Target, a DUF6916 domain-containing protein from Alphaproteobacteria: MMEVERPITVGDFAPRVGKTFAVPVRGHRLEMRLDAAQELPGSSRIGGGFRLEFIGPLDPVLAQGIFPFEIARDRYEIFVVPIARDQSCTRYEAVFF

Starting nanobody (both chains numbered sequentially): EVQLLESGGGLVQPGGSLRLSCAASGRTSSIVYMGWFRQAPGKGREFVATIIWKIGRAYYGDSVKGRFTISRDNSKNTAYLQMNSLRAEDTAVYYCAAEVRYSQLKMQSSSYDYWGQGTQVTVSS

Folding the sequences together gives this model.
Amino acid sequence: MMEVERPITVGDFAPRVGKTFAVPVRGHRLEMRLDAAQELPGSSRIGGGFRLEFIGPLDPVLAQGIFPFEIARDRYEIFVVPIARDQSCTRYEAVFF
Amino acid sequence: EVQLLESGGGLVQPGGSLRLSCAASGRTSSIVYMGWFRQAPGKGREFVATIIWKIGRAYYGDSVKGRFTISRDNSKNTAYLQMNSLRAEDTAVYYCAAEVRYSQLKMQSSSYDYWGQGTQVTVSS
């Protein structure tokens, strides 16, 4: 049976704003709260253009790259970039465009 | 078909600056990412920077972040790489690359369909 990967859409994430994803990273499971899911107009991407913001722990900081984001029975491979840190958390952005 | 032409390479002293240009022609409306890779002798191609063409969001390799800036001029179908605070390890042939489909592998050379001929940057005291 051939496996077909469907494009990730903003619809996979919009109902989950405020929910926490788990990001397994070598021996750890980091908690990442989805803080925003916003459409980005003008994309020719199959599945549309959108951006996500995640809030994770202050440390460790994930270097930019692709990580598995898990919630319920779903798993998404998402490229994220750390975009901000404050006294309590590190914020990441993912852009699908 | 997209064609890419780099320019602006040369010899520069450590600490100096250089600006590379990449002019795109052909089916430029299909470009999603336009970016730069570099290759030093005996090494593979290293990701330098890329920009999402329509929205201007930029991504950088760790070794150049804070020193290099990628930008675009849509009216000229041209991307620029401003290289500041150059170091000897920045010596390489710099290649412009374009991708016409979204990819989360945007930092990997294999995800880019179109390539320029390369321009030499040499940082030497």

All structures and binding outcomes described here are predicted by computation, not measured.

## p.Leu105Glu

Leu105, in the binder's CDR3, only grazes target Ile66. The glutamate variant ranks far lower than the template, the best design so far, and cannot be placed reliably. So light a contact explains little, though a charge may be costly beside this nonpolar residue.

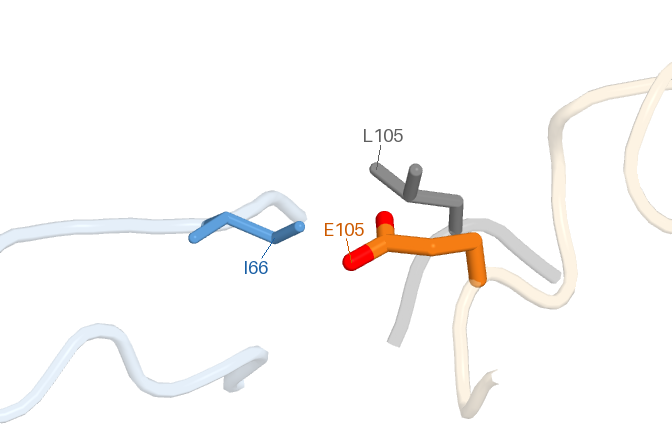
p.Leu105Glu near target Ile66, overlaid on the template's pose, with the old side chain gray, the new one orange and target residues blue. Here and below, any dashes link polar atoms that lie close in one sampled model; the text counts only contacts that most of the models share.

## p.Tyr59Leu

The binder's CDR2 residue Tyr59 rests against target Phe79 and Val81. With leucine here, the design ranks lower. Its pose is uncertain; a shorter, branched side chain may cover this hydrophobic patch less well than a ring.

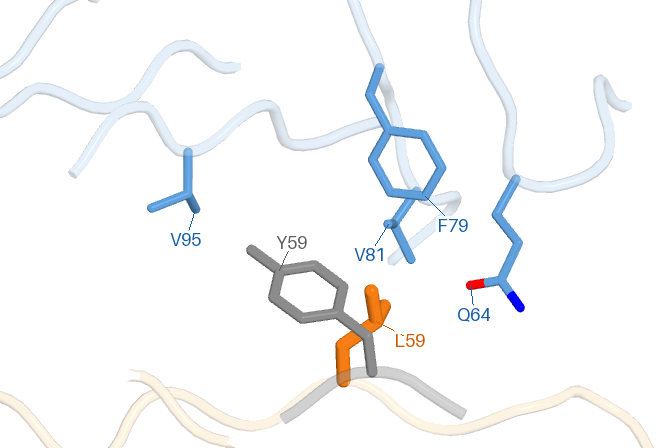
p.Tyr59Leu with target Gln64, Phe79, Val81 and Val95.

## p.Tyr59Thr

Threonine now replaces the same binder tyrosine over target Phe79 and Val81. This variant ranks far lower, and no dependable pose emerges. Threonine retains a hydroxyl but probably lacks the reach to span the patch.

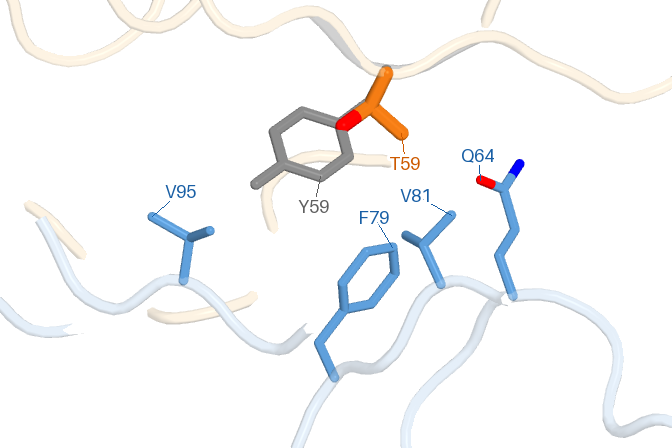
p.Tyr59Thr overlaid on the template's pose, with target Gln64, Phe79, Val81 and Val95.

## p.Arg57Lys

Arg57, in the binder's CDR2, forms a salt bridge with target Glu93 while lying near the like-charged target Arg51. Lysine ranks about level with the template, which is kept. The bridge survives and the close approach to Arg51 disappears, but binder Tyr102 loses its hydrogen bond to the target Val95 backbone. These effects may offset each other.

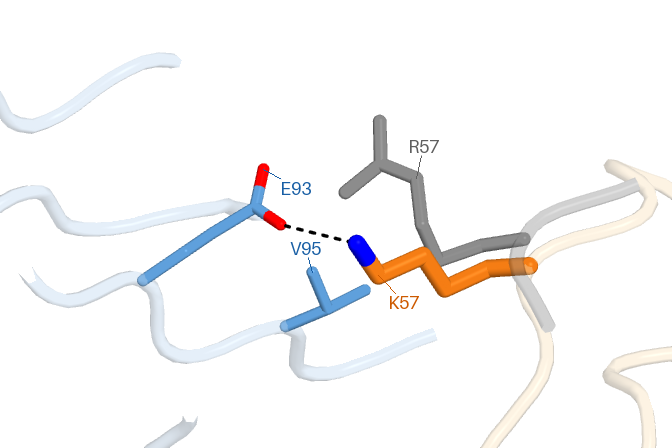
p.Arg57Lys with target Glu93 and Val95.

## p.Gln104Phe

The binder's CDR3 residue Gln104 nestles among target Ile66, Ile78, Phe79 and Phe96, and hydrogen-bonds to the backbone of target Glu77 and Phe79. Phenylalanine ranks far lower, leaving the docking unresolved. Although the surroundings are hydrophobic, the ring offers no polar group to that backbone and may be too bulky.

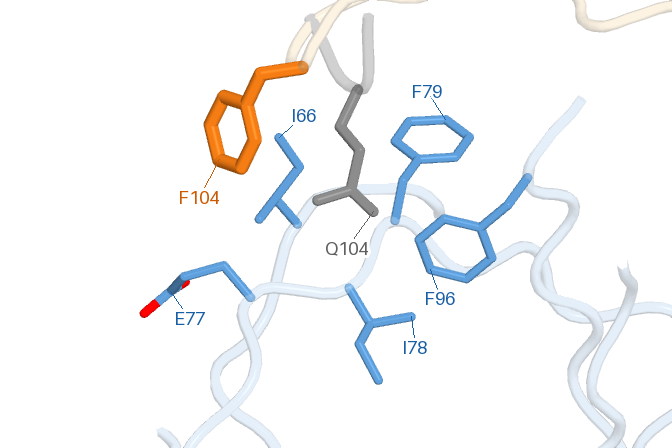
p.Gln104Phe overlaid on the template's pose, with target Ile66, Glu77, Ile78, Phe79 and Phe96.

## p.Arg57Met

Methionine takes the place of binder Arg57, the partner of target Glu93 and neighbor of target Arg51. The result ranks far lower, without a trustworthy pose. Methionine is long but neutral, suggesting that the salt bridge is worth more than relief from repulsion.

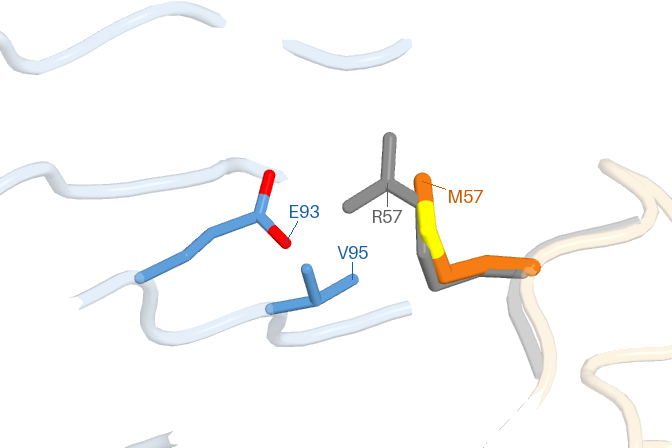
p.Arg57Met overlaid on the template's pose, with target Glu93 and Val95.

## p.Ile52Tyr

Ile52, in the binder's CDR2, sits against target Phe97. Tyrosine at this position ranks far lower. The complex is poorly defined, perhaps because the larger ring crowds the space beside Phe97.

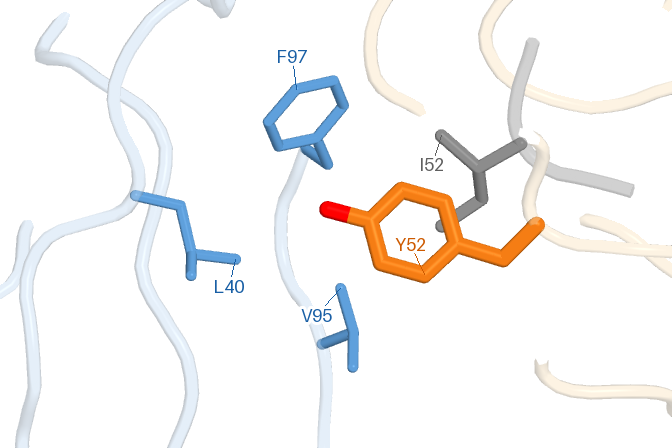
p.Ile52Tyr with target Leu40, Val95 and Phe97.

## p.Tyr59Phe

This mutation removes only the hydroxyl from binder Tyr59, which lies on target Phe79 and Val81. The variant ranks far lower and has no reliable placement. The template's contacts do not explain this, since the hydroxyl shows no hydrogen bond to the target. A ring alone appears insufficient.

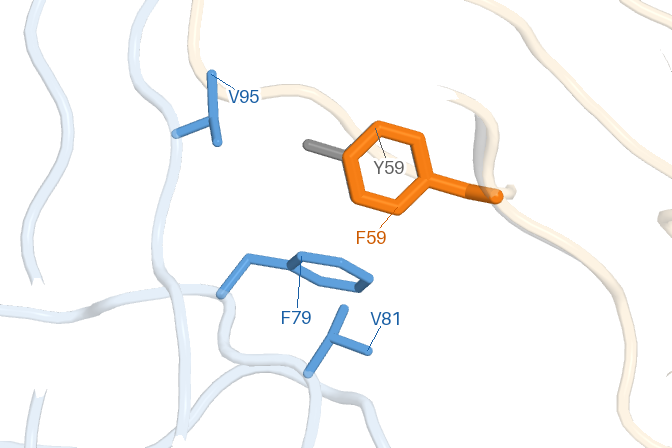
p.Tyr59Phe overlaid on the template's pose, with target Phe79, Val81 and Val95.

## p.Ile55Asn

The binder's CDR2 also meets target Phe97 through Ile55. Substituting asparagine gives a design that ranks far lower, with an uncertain binding mode. A polar amide is probably a poor replacement for hydrocarbon against this aromatic ring.

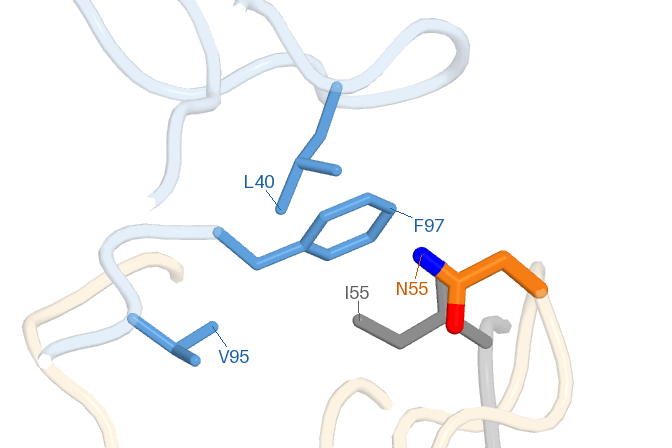
p.Ile55Asn with target Leu40, Val95 and Phe97.

## p.Arg57Pro

Here binder Arg57, salt-bridged to target Glu93, becomes proline. The variant ranks lower, and its position on the target is unclear. Proline cannot pair with the glutamate and may also constrain the CDR2 backbone.

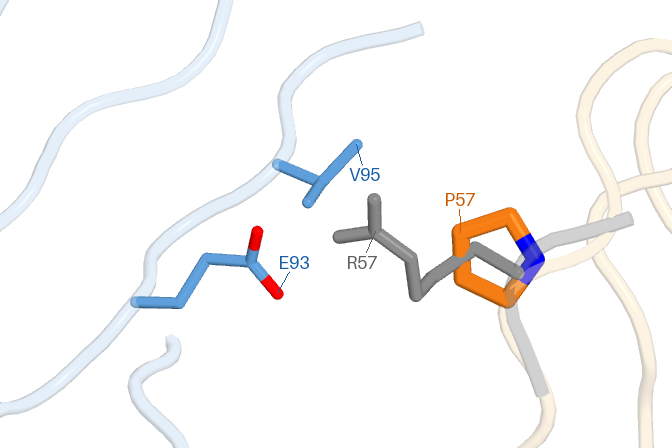
p.Arg57Pro with target Glu93 and Val95.

## p.Glu99Ala

Glu99, in the binder's CDR3, makes no persistent contact with the target. The alanine variant ranks higher and becomes the template. Alanine makes no steady contact either, so the gain seems indirect: removing the carboxylate may help CDR3 settle, or may improve the charge balance with the target.

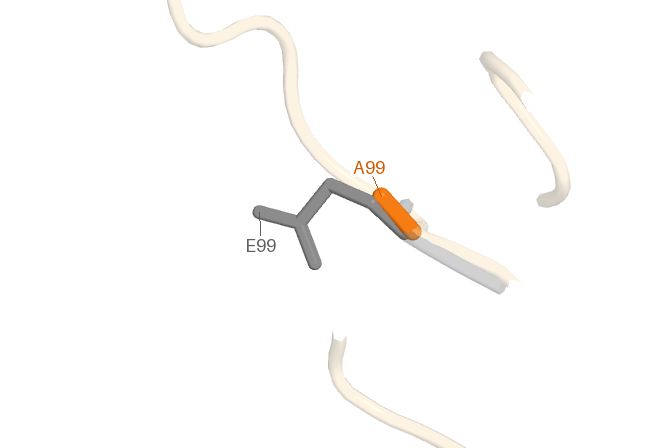
p.Glu99Ala, with no target residue close enough to draw.

## p.Ala99Ile

The binder's new Ala99, which has no lasting target contact, is enlarged to isoleucine. The ranking is essentially unchanged, and alanine stays. Isoleucine gains no steady contact, while binder Tyr102 loses its bond to the target Val95 backbone and binder Gln104 loses touch with target Phe96. The tie suggests that shedding glutamate matters more than alanine's small size.

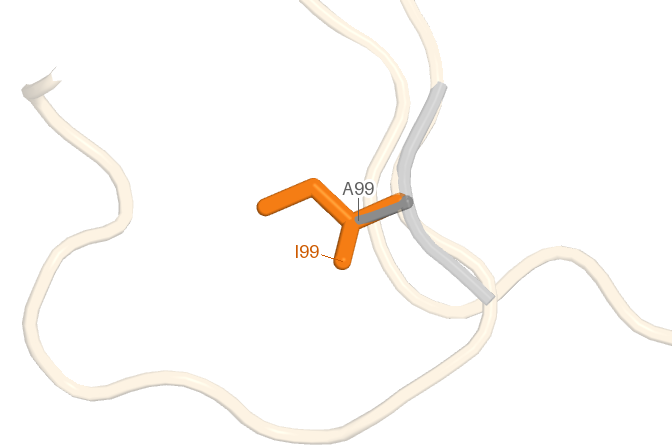
p.Ala99Ile, with no target residue close enough to draw.

## p.Met107Leu

Met107, in the binder's CDR3, leans on target Gln64 and Phe79. With leucine the design ranks higher, and the new template carries both Ala99 and Leu107. Leucine touches the same target residues. Being less flexible, it may fit against Phe79 with less loss of conformational freedom.

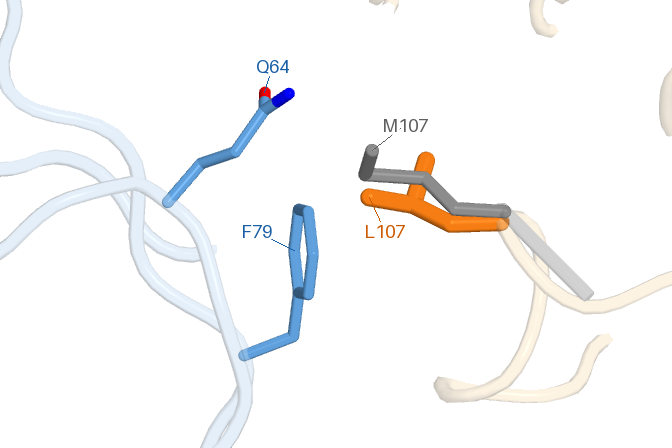
p.Met107Leu with target Gln64 and Phe79.

## p.Gln104Met

Methionine replaces binder Gln104, which bonds to the backbone of target Glu77 and Phe79 amid target Ile66, Ile78 and Phe96. This ranks far lower and yields no credible pose. Methionine is close to glutamine in size, so the missing amide is a likelier cause than bulk.

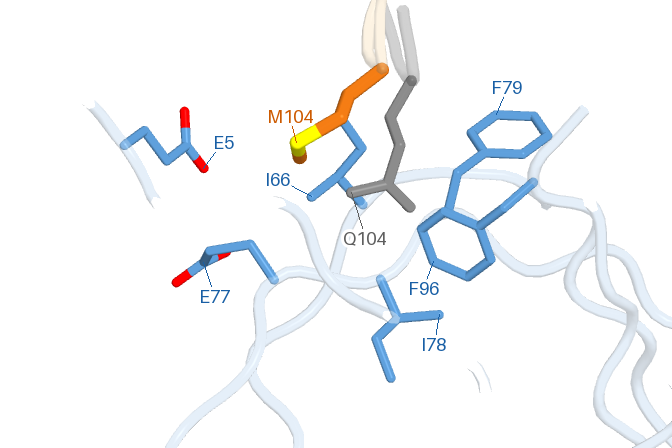
p.Gln104Met overlaid on the template's pose, with target Glu5, Ile66, Glu77, Ile78, Phe79 and Phe96.

## p.Tyr102Arg

The binder's CDR3 residue Tyr102 lies against target Arg45, Phe96 and Phe97 and hydrogen-bonds to the target Val95 backbone. The arginine variant ranks far lower. Arg102 hydrogen-bonds to target Ser44 and touches both it and Arg45, but gives up the phenylalanines and Val95. Binder Lys106 also loses its contact with target Phe79. The new polar bond apparently cannot replace the aromatic packing and backbone bond.

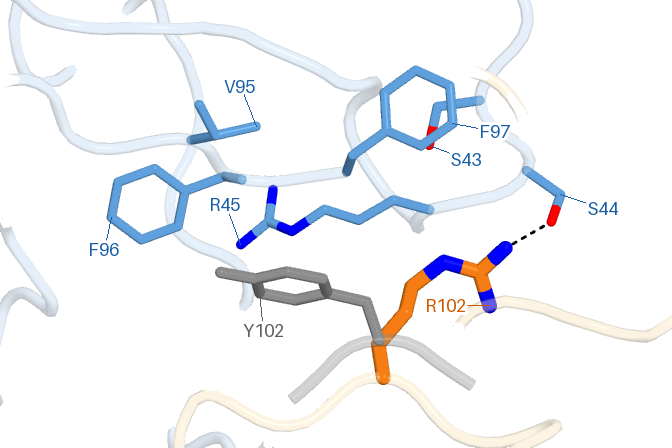
p.Tyr102Arg with target Ser43, Ser44, Arg45, Val95, Phe96 and Phe97.

## p.Arg57Ser

Binder Arg57, paired with target Glu93, is shortened to serine. The design ranks lower. Ser57 merely brushes target Val95, the salt bridge is gone, and binder Tyr59 no longer rests on target Val81. Arginine may therefore support its neighbor's packing as well as supply charge.

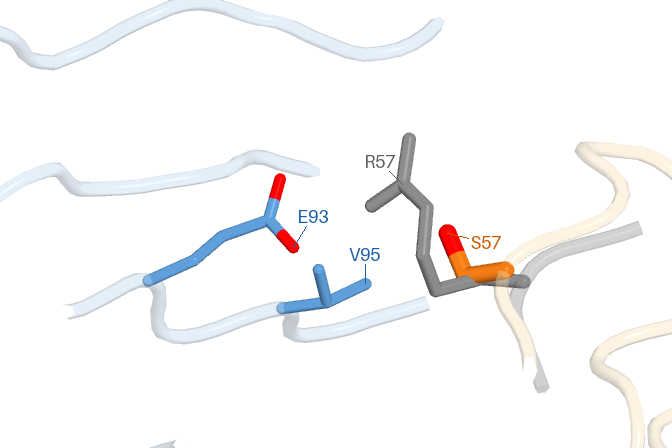
p.Arg57Ser with target Glu93 and Val95.

## p.Val32Gln

Val32, in the binder's CDR1, makes only glancing contact with target Phe97. Glutamine ranks lower. It lightly touches target Ser44 and Phe97, while binder Tyr102 loses its Val95 backbone bond and Phe97 contact on the target, and binder Gln104 parts from target Phe96. The longer, polar side chain probably disturbs the seating of CDR3.

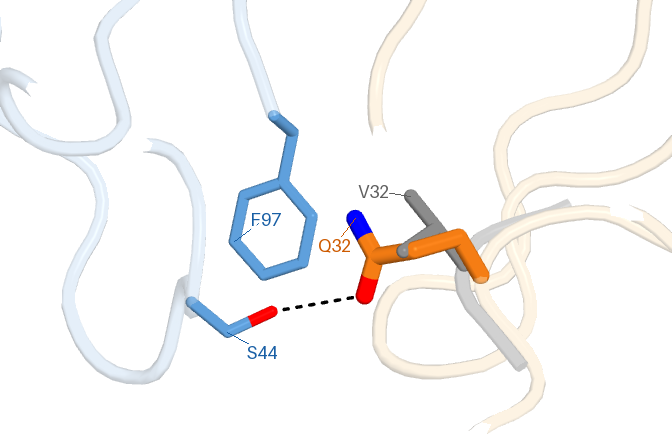
p.Val32Gln with target Ser44 and Phe97.

## p.Arg57Lys with Ala99 and Leu107

Lysine again replaces binder Arg57, which bridges to target Glu93 near target Arg51, now in the updated template. This time it ranks lower. Lys57 still forms the salt bridge, so the contacts do not account for the drop. A mutation that is neutral in one background need not be neutral in another.

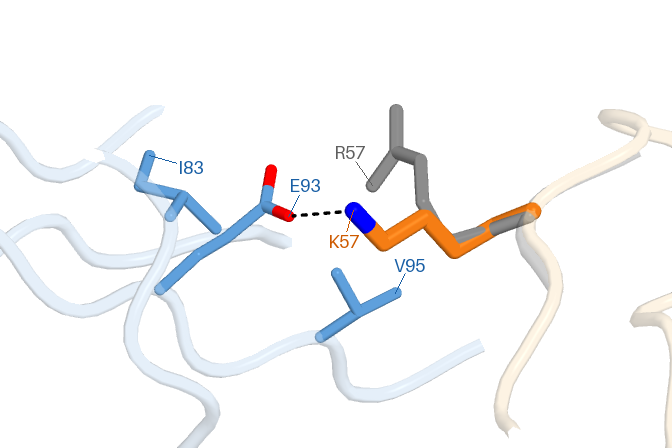
p.Arg57Lys with target Ile83, Glu93 and Val95.

## p.Gln104Ile

Isoleucine is placed at binder Gln104, whose contacts span target Ile66, Ile78 and Phe96 and the backbone of target Glu77 and Phe79. The variant ranks far lower and cannot be docked with confidence. Aromatic, flexible and branched hydrophobes all fare alike here, pointing to a need for side-chain hydrogen bonding.

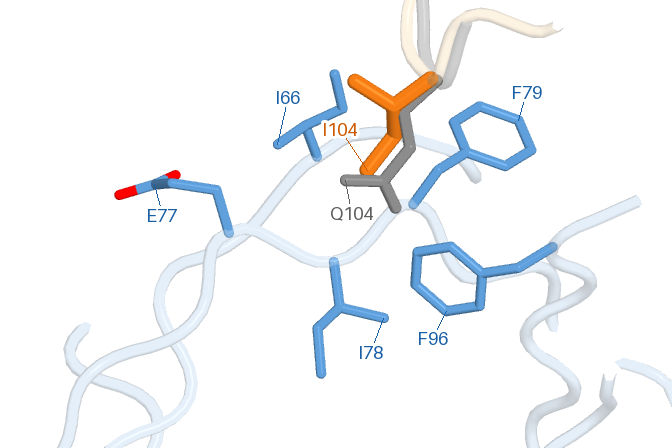
p.Gln104Ile overlaid on the template's pose, with target Ile66, Glu77, Ile78, Phe79 and Phe96.

## Resulting design

The best design overall carries p.Glu99Ala and p.Met107Leu: EVQLLESGGGLVQPGGSLRLSCAASGRTSSIVYMGWFRQAPGKGREFVATIIWKIGRAYYGDSVKGRFTISRDNSKNTAYLQMNSLRAEDTAVYYCAAAVRYSQLKLQSSSYDYWGQGTQVTVSS

It ranks far higher than the starting nanobody, and its predicted interface is moderately confident.

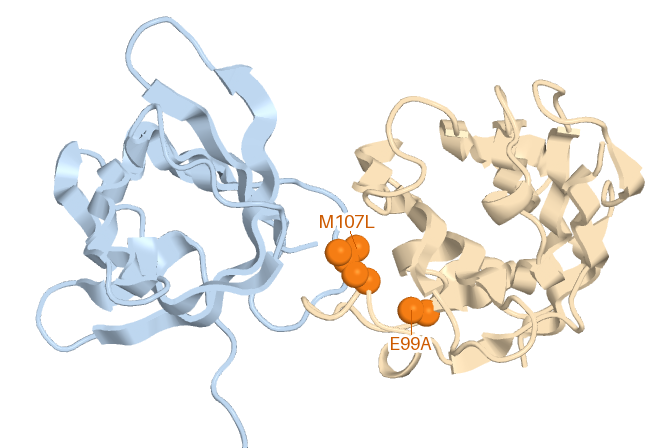
The whole final complex, with the target pale blue, the binder pale orange and the side chains that differ from the start as orange spheres.

## What the target wants from a binder

The predictions favor a binder that covers the hydrophobic patches around target Phe79 and Phe97 while hydrogen-bonding to the nearby backbone. In CDR3, binder position 104 favors glutamine, which bonds to the backbone of target Glu77 and Phe79. Binder position 102 favors tyrosine, which combines packing against target Arg45, Phe96 and Phe97 with a bond to the Val95 backbone. Binder Leu107 is preferred over methionine against target Gln64 and Phe79, and binder Lys106 also touches Phe79.

In CDR2, the predictions favor aliphatic Ile52 and Ile55 against target Phe97, tyrosine specifically at 59 over target Phe79 and Val81, and a positive charge at 57, preferably arginine, for target Glu93. Binder Lys54 bonds to the target Gly42 backbone, and the backbone of binder framework Tyr60 bonds to target Gln64, though neither is tested by mutation. Binder position 99 makes no steady contact, yet alanine or isoleucine is favored over glutamate.

On the binder, the predictions argue against hydrophobic replacements at 104, arginine at 102, neutral residues at 57, a bulky ring at 52, and polar or acidic substitutes for Val32, Ile55 and Leu105, even where the original residue hardly meets the target.